How can a small protein cover a patch of greasy β-strand side chains while accommodating the charges and hydrogen-bonding groups scattered around them? That is the problem posed by this site on a bacterial ChrR-like cupin domain-containing protein.

Target sequence: MNAISVNVNDMKWSGASGYPTGTEEKVLSMGGGIAPRTTLLRLPPGWKMDSHSHRFTELHYVLEGQVESQGQKYPVGTFRVIPKGVDHGPFGSEAGAIVLVVWCSLAEEAD

The starting design is a 70-residue minibinder that meets the target with an N-terminal loop and two helices: GSSETIEVEVTIPEGATKEEIRQILERAAGEYTRQVAEQLRKDGYSDEKVENAAAALLAFLLFQIAEFLN

The predicted pose of the binder on its target:
Amino acid sequence: MNAISVNVNDMKWSGASGYPTGTEEKVLSMGGGIAPRTTLLRLPPGWKMDSHSHRFTELHYVLEGQVESQGQKYPVGTFRVIPKGVDHGPFGSEAGAIVLVVWCSLAEEAD
Amino acid sequence: GSSETIEVEVTIPEGATKEEIRQILERAAGEYTRQVAEQLRKDGYSDEKVENAAAALLAFLLFQIAEFLN
Repeated sequence: MNAISVNVNDMKWSGASGYPTGTEEKVLSMGGGIAPRTTLLRLPPGWKMDSHSHRFTELHYVLEGQVESQGQKYPVGTFRVIPKGVDHGPFGSEAGAIVLVVWCSLAEEAD
Repeated sequence: GSSETIEVEVTIPEGATKEEIRQILERAAGEYTRQVAEQLRKDGYSDEKVENAAAALLAFLLFQIAEFLN
């Protein structure tokens, strides 16, 4: 009997490594090579994260709720591209949010 | 086979010109975006939210392709 992973079409929420406790993610695409990594990130009410940067350029699109940073509000429909290596944040989400997050390594593979 | 995540196959022929590569990658970005849109609908988002998110995703991917080929 093989205990290898069963392919499931139902993606599930799980704890999001590298994010504050309580943050969850649903992985829609793992990424790799030129393929982007795509996730839904779920921020609980009261969520806060310190300034940080990433080594990949990211798309953030708010699907539910709101994200806040430095007096700015990013409600549903906000589209942001965060270039690699750029410090961004701190961020919060008083009411909670769901954000579509996409890493694209295509332009960064020359690094 | 069944898939746990969204995947789009890309094959770039040996000797393809930059323009041929661009067209291949842009088609792949469209297919990827459509599959993400399908998953968002499966997750219960309205057509309006899905179409807006898909447009943002496609614009992002097209920009990344342009940067890659520049």

All structures and binding effects described here are computed, and none has been measured in a laboratory. Each design is made from, and compared with, the best design so far, and every change is in the binder.

Problem: Would D43E be a step backward for this binder?

Solution: No, it is a predicted step forward, and the change is kept. Asp43, in the binder's first helix, forms a salt bridge with target Lys26. Glutamate preserves it and also packs against target Lys26 and Leu40, probably thanks to its extra methylene. Elsewhere in the binder, Val36 and Phe68 gain contacts while Thr5 and Leu40 lose some.

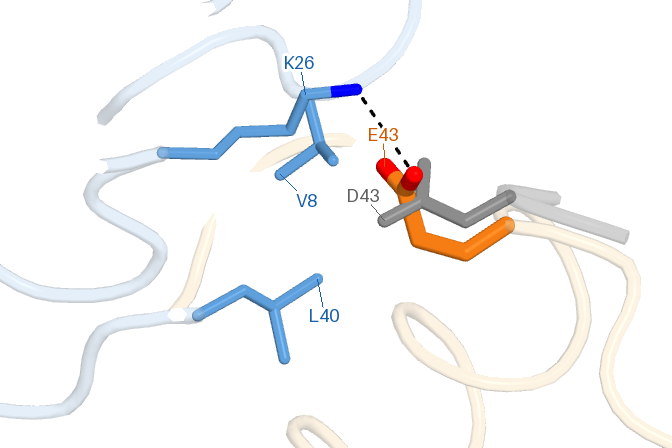
D43E near target Val8, Lys26 and Leu40, with the old side chain gray, the new one orange and target residues blue. Throughout, dashed lines are the polar contacts of just the one model drawn; some don't hold up in repeat predictions, and the text doesn't count them.

Problem: Is the E4M/F60W/F68R variant a poorer binder than the best design so far?

Solution: Yes, it is predicted to be far poorer, with no reliable placement on the target. Beforehand, binder Glu4 only grazes the target, Phe68 lies against target Leu106 and Ala110, and binder Phe60 nestles among target Thr57, Glu58, Leu59, Val81, Val102 and Cys104. Tryptophan may be too large there, though its effect is not isolated.

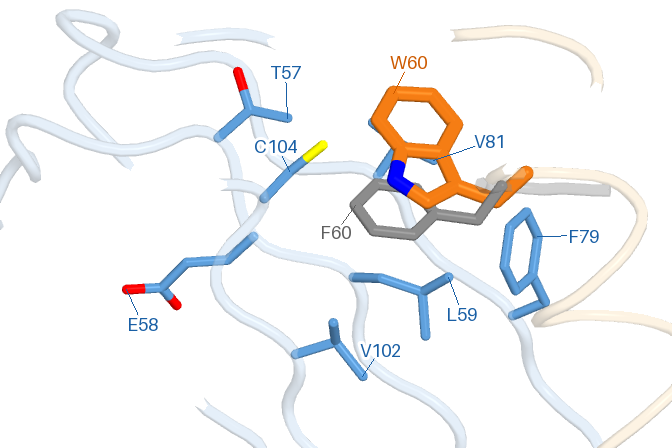
F60W among target Thr57, Leu59, Phe79, Val81 and Val102.

Problem: What's the verdict on L57F?

Solution: Unfavorable, with weaker predicted binding. Leu57, in the binder's second helix, rests on target Leu59 and Val102. Phenylalanine keeps target Val102 but trades Leu59 for Thr38, while binder Tyr32 loses its hydrogen bonds to target Thr38 and the Pro36 backbone. The ring seems to crowd a neighboring polar contact.

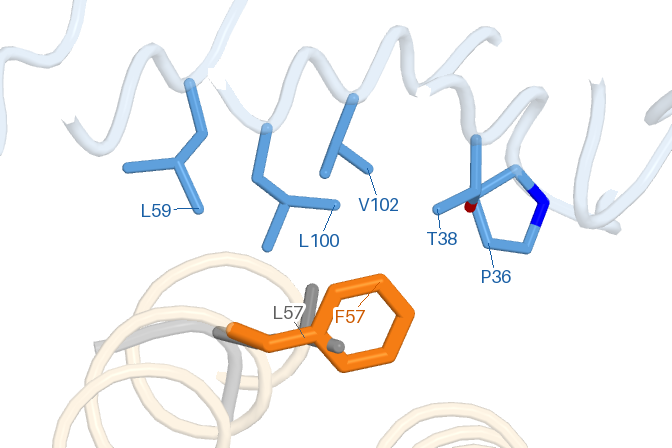
L57F beside target Thr38, Leu59 and Val102.

Problem: Would ordering E43K give me a better binder than I have now?

Solution: No, expect a worse one. Binder Glu43 pairs with target Lys26, and lysine would turn that attraction into repulsion between positive charges. This is the likely cause, although the variant's bound arrangement is too uncertain to confirm it.

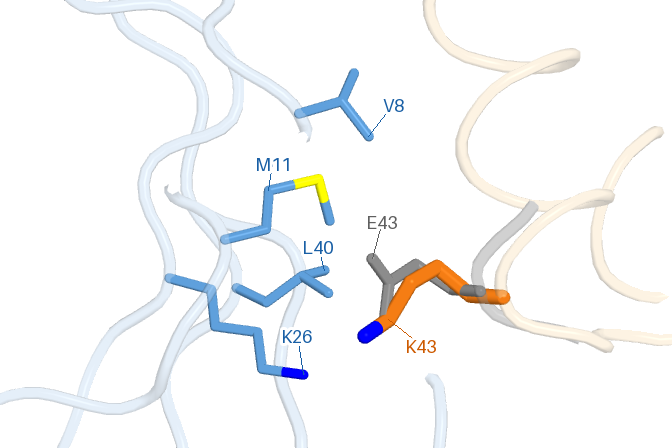
E43K near target Met11, Lys26 and Leu40.

Problem: After Y32H, how well does this binder bind?

Solution: Better than before, by prediction, so the change carries forward. Tyr32, in the binder's first helix, touches target Ser29 and Pro36 and hydrogen-bonds to Thr38 and the Pro36 backbone. Histidine retains only the Pro36 packing and the Thr38 bond. The smaller ring may fit more comfortably, but the contacts alone do not explain the gain.

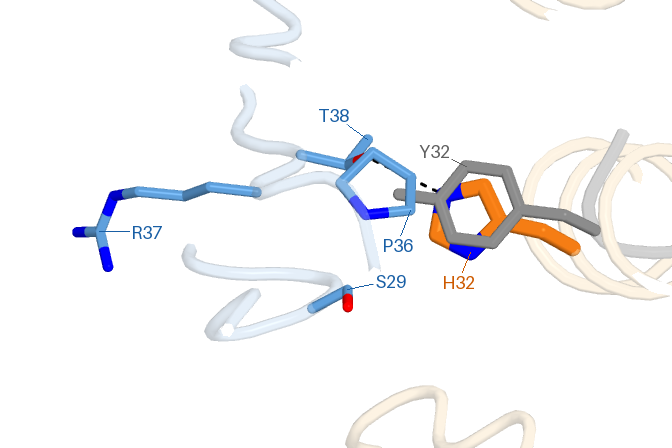
Y32H beside target Ser29, Pro36 and Thr38.

Problem: Would L25Y/A53N set this binder back?

Solution: Yes, predicted binding worsens greatly, and no dependable complex emerges. Before the changes, binder Leu25 only skims target Ile34 and Leu106, while binder Ala53 sits against target Tyr61. Asparagine may be too large and polar for a spot occupied by a methyl group, but the new tyrosine could also be responsible.

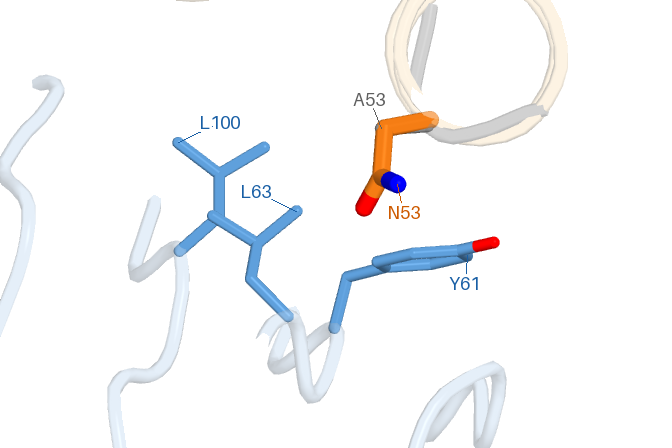
A53N overlaid on the earlier design's pose, near target Tyr61, Leu63 and Leu100.

Problem: Does Y45E/L57Y make a poorer binder than the best design so far?

Solution: Yes, a far poorer one in the prediction, with its position unresolved. Tyr45, between the binder's helices, packs against target Leu63 and Glu64 and hydrogen-bonds to the latter, which a glutamate might repel. Binder Leu57, against target Leu59 and Val102, again gives way to a bulky ring. Either change could do the damage.

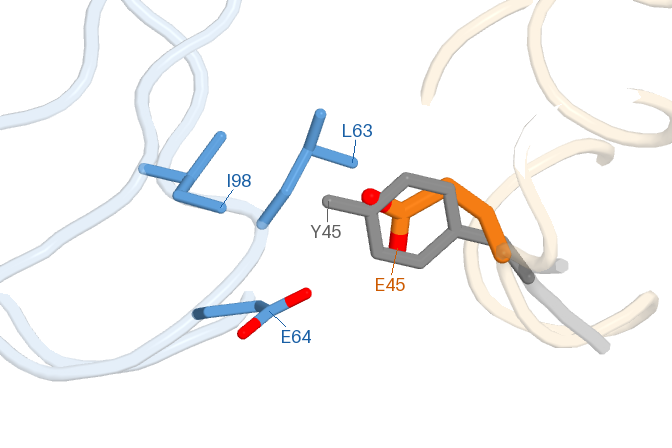
Y45E overlaid on the earlier design's pose, near target Leu63, Glu64 and Ile98.

Problem: What's the verdict on E4L/F60L/Q64H?

Solution: Strongly unfavorable, with much weaker predicted binding and no trustworthy pose. Binder Glu4 hardly reaches target Met11, whereas binder Phe60 and Gln64 both touch target Cys104. Leucine probably covers less of the broad patch under the phenylalanine ring, although the three changes cannot be judged separately.

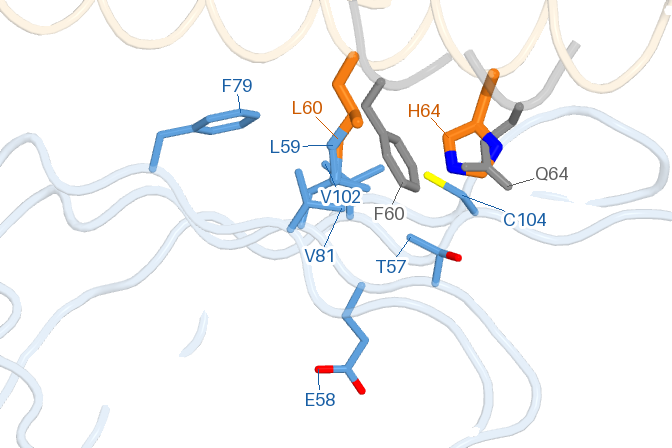
F60L/Q64H with target Thr57, Leu59, Val81, Val102 and Cys104.

Problem: Would choosing Q64L give me a better binder than I have now?

Solution: No, it is computed to be worse. Gln64, in the binder's second helix, leans on target Cys104. Leucine only brushes target Cys104 and Leu106, and binder Phe60 loses its own contact with that cysteine. Greater hydrophobicity apparently does not make up for a poorer fit.

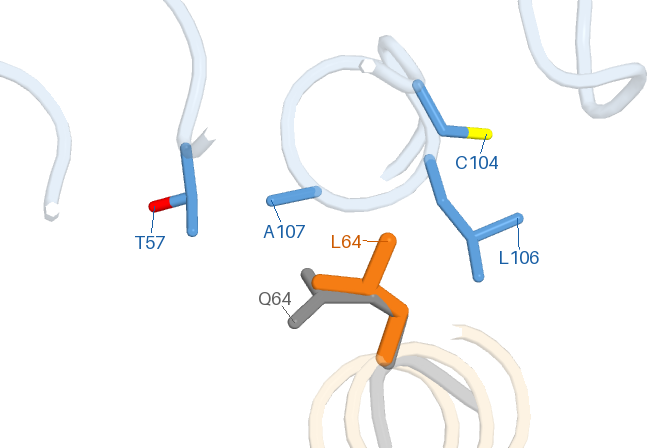
Q64L near target Thr57, Cys104 and Leu106.

Problem: After T5L/V10P, how well does this binder bind?

Solution: It is expected to bind better, and both changes stay. In the binder's loop, position 5 moves its contact from target Leu28 to Val27 and Met30, which suit a greasy leucine. Binder Pro10 touches target Ile34 as valine did, and binder Glu4 gains contact with target Met11. New packing, a loop stiffened by proline, or both may help.

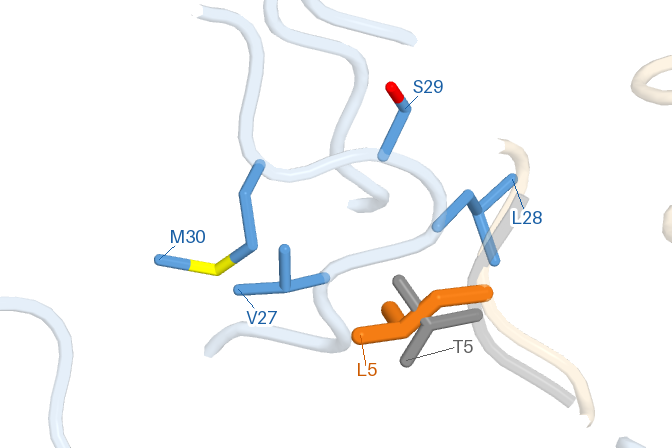
T5L alongside target Val27, Leu28, Ser29 and Met30.

Problem: Would S3G/K49R/F68Y be a step backward?

Solution: No, predicted binding improves, making this the best design so far. Binder Arg49 keeps lysine's hydrogen bond to the target Leu63 backbone and adds packing against Leu63 and Val76. Binder Tyr68 reaches target Ala110 as well as Leu106, and binder Leu40 now meets target Leu63. Position 3 makes no lasting contact either way. No single change can claim the gain.

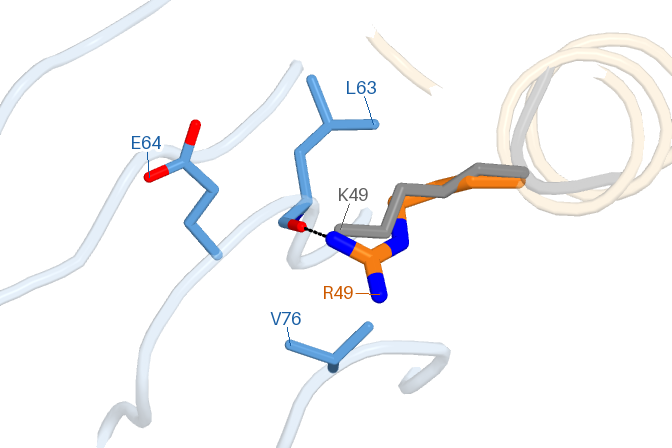
K49R near target Leu63, Glu64 and Val76.

Problem: Is the E26Q variant a poorer binder than the best design so far?

Solution: No, it is predicted to be equivalent, and it is not adopted. Neither glutamate nor glutamine at this spot in the binder's first helix engages the target consistently, which probably explains why the charge matters little.

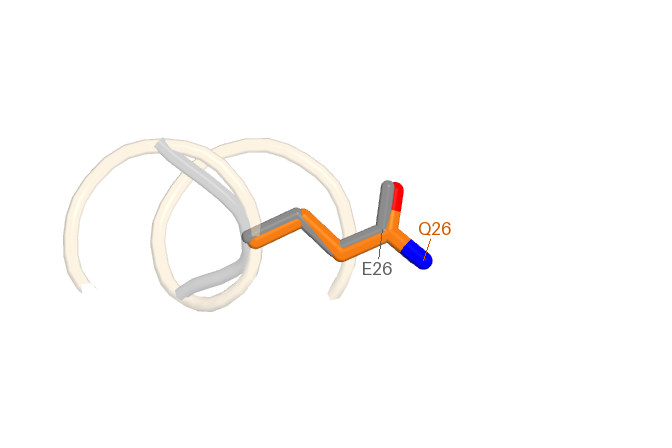
E26Q, with no target residue close enough to be drawn.

Problem: What's the verdict on P10Y/N52Y?

Solution: Unfavorable, as computed binding weakens. Binder position 10 still lies on target Ile34, and binder position 52 still only grazes target Tyr61. Binder Ile6 and Gln64 lose packing against target Ser29 and Thr57 respectively, while binder Leu25 gains target Ile34. The added bulk may shift the fit, but which tyrosine matters is unclear.

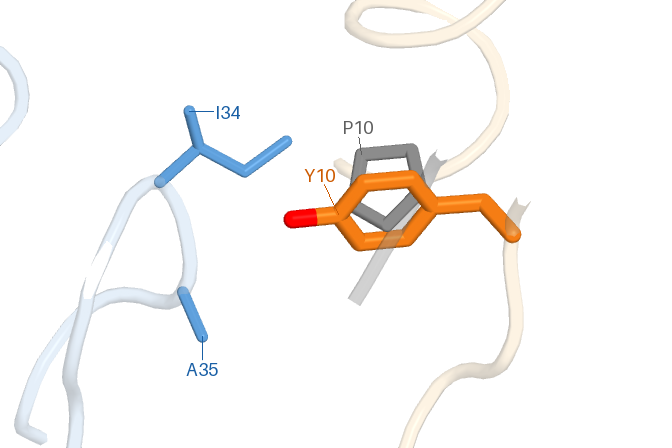
P10Y beside target Ile34 and Ala35.

Problem: Would ordering Y45W/Q64F get me a better binder?

Solution: No, the prediction is for a far worse one, lacking a credible bound arrangement. Tryptophan removes the hydroxyl of binder Tyr45, a residue that hydrogen-bonds to target Glu64. Phenylalanine puts a rigid ring where binder Gln64 fits against target Thr57 and Cys104. Bulk or lost polarity at either position could be the cause.

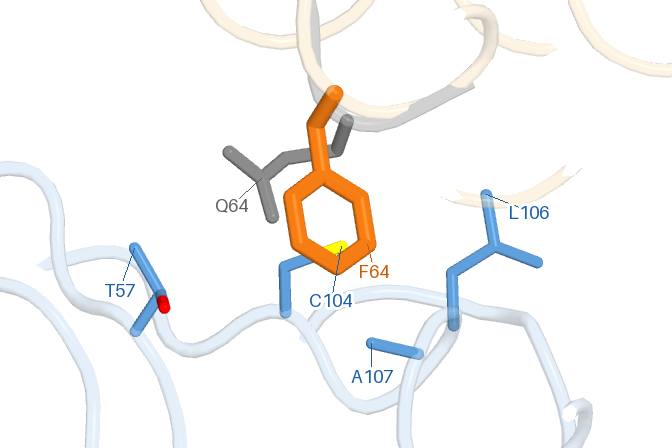
Q64F overlaid on the earlier design's pose, near target Thr57, Cys104 and Leu106.

Problem: After E9D, how well does this binder bind?

Solution: About as well as before, by prediction, so binder Glu9 stays. This loop residue only skims target Ala35, and aspartate is similarly marginal against target Ile34 and Ala35. With the charge preserved, there seems little to gain or lose.

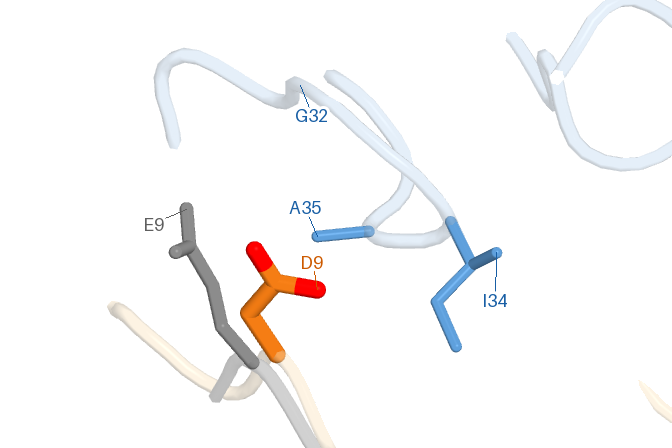
E9D near target Gly32, Ile34 and Ala35.

Problem: Would R49V be a step backward for this binder?

Solution: No, the prediction is more like standing still, and arginine is retained. Valine gives up the hydrogen bond to the target Leu63 backbone and the packing against Val76, and scarcely reaches Leu63 at all. Those contacts therefore appear to contribute little overall, however attractive they look.

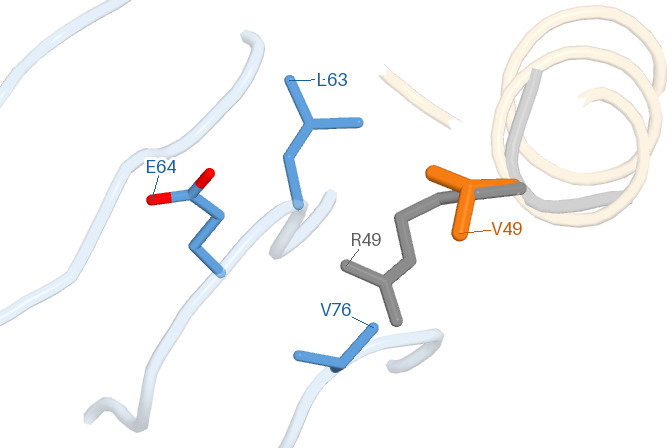
R49V near target Leu63, Glu64 and Val76.

Problem: Is L5M/L40R a poorer binder than the best design so far?

Solution: Yes, it is computed to be far poorer, and its placement is uncertain. Binder Leu5 lies on target Val27 and Leu28 beforehand, and binder Leu40 on target Leu40 and Leu63. Methionine remains hydrophobic, so putting arginine's charge among leucines is the likelier culprit, though neither change is tested alone.

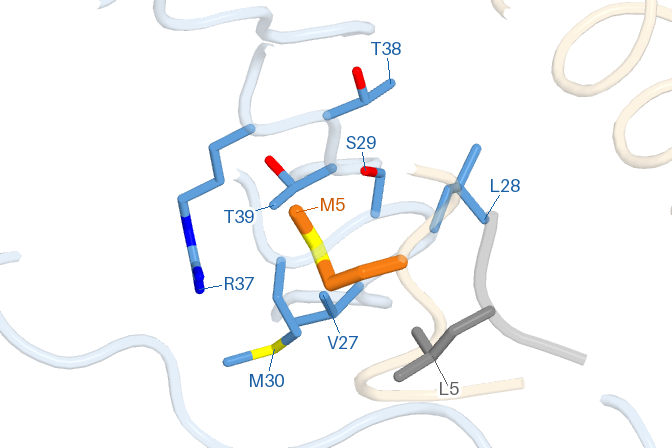
L5M overlaid on the earlier design's pose, near target Val27, Leu28 and Met30.

Problem: What's the verdict on Q39R/N52G?

Solution: Favorable: predicted binding improves, and both changes are kept. Binder Arg39 rests on target Leu28 as glutamine did, and binder Gly52, like asparagine, hardly touches target Tyr61. Binder Ala53 gains a backbone hydrogen bond to that tyrosine, perhaps because glycine makes room. However, binder Glu43 now lies near the like charge of target Asp10, binder Arg49 loses its hydrogen bond, and binder Phe60 and Gln64 leave target Cys104. These mixed shifts do not fully explain the gain.

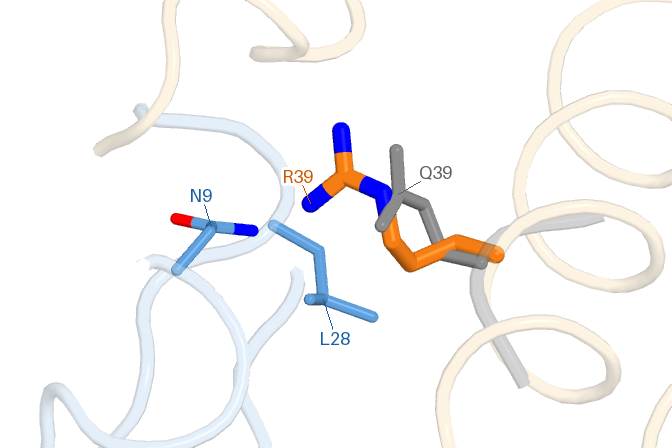
Q39R near target Asn9 and Leu28.

That design is the best overall, predicted to bind far better than the start, and its modelled interface is a confident one. It carries S3G/T5L/V10P/Y32H/Q39R/D43E/K49R/N52G/F68Y.

Final sequence: GSGELIEVEPTIPEGATKEEIRQILERAAGEHTRQVAERLRKEGYSDERVEGAAAALLAFLLFQIAEYLN

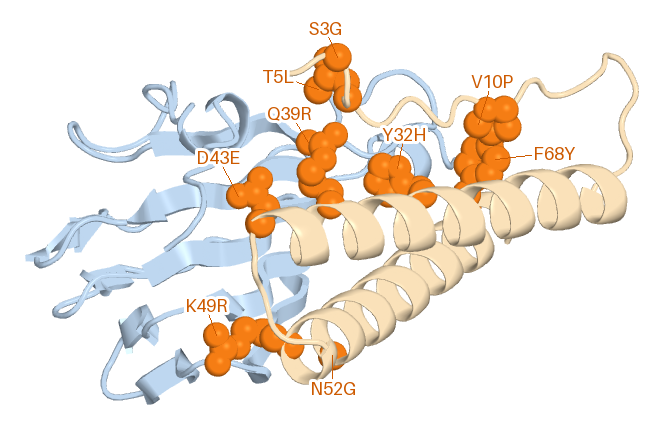
The final complex, with the target pale blue, the binder pale orange and side chains that differ from the start as orange spheres.

What, then, does this target want? The predictions favor a closely fitted hydrophobic face on the binder's second helix: Phe60 over target Leu59, Val81 and Val102, a leucine at 57 beside it, and small alanines at 53 and 56 against target Tyr61. Binder Tyr68 extends this face to target Leu106 and Ala110, and binder Leu40 adds a nonpolar contact with target Leu63.

Around that core, they favor matched polar partners: glutamate at 43 for target Lys26, histidine at 32 for target Thr38, and tyrosine at 45 for target Glu64. In the binder's loop, Ile6 pairs backbone to backbone with target Leu28, while leucine at 5 and proline at 10, favored together, cover target Val27 and Ile34. Binder Arg39 and Gly52 are likewise supported only as a pair, and positions 9, 26 and 49 tolerate the changes tried.

The clearest things to avoid, by prediction, are lysine at 43, an aromatic ring at 57 and leucine at 64. Replacing binder Phe60 or Tyr45, enlarging Ala53 or putting a charge at 40 also looks risky, although that evidence comes only from combined changes.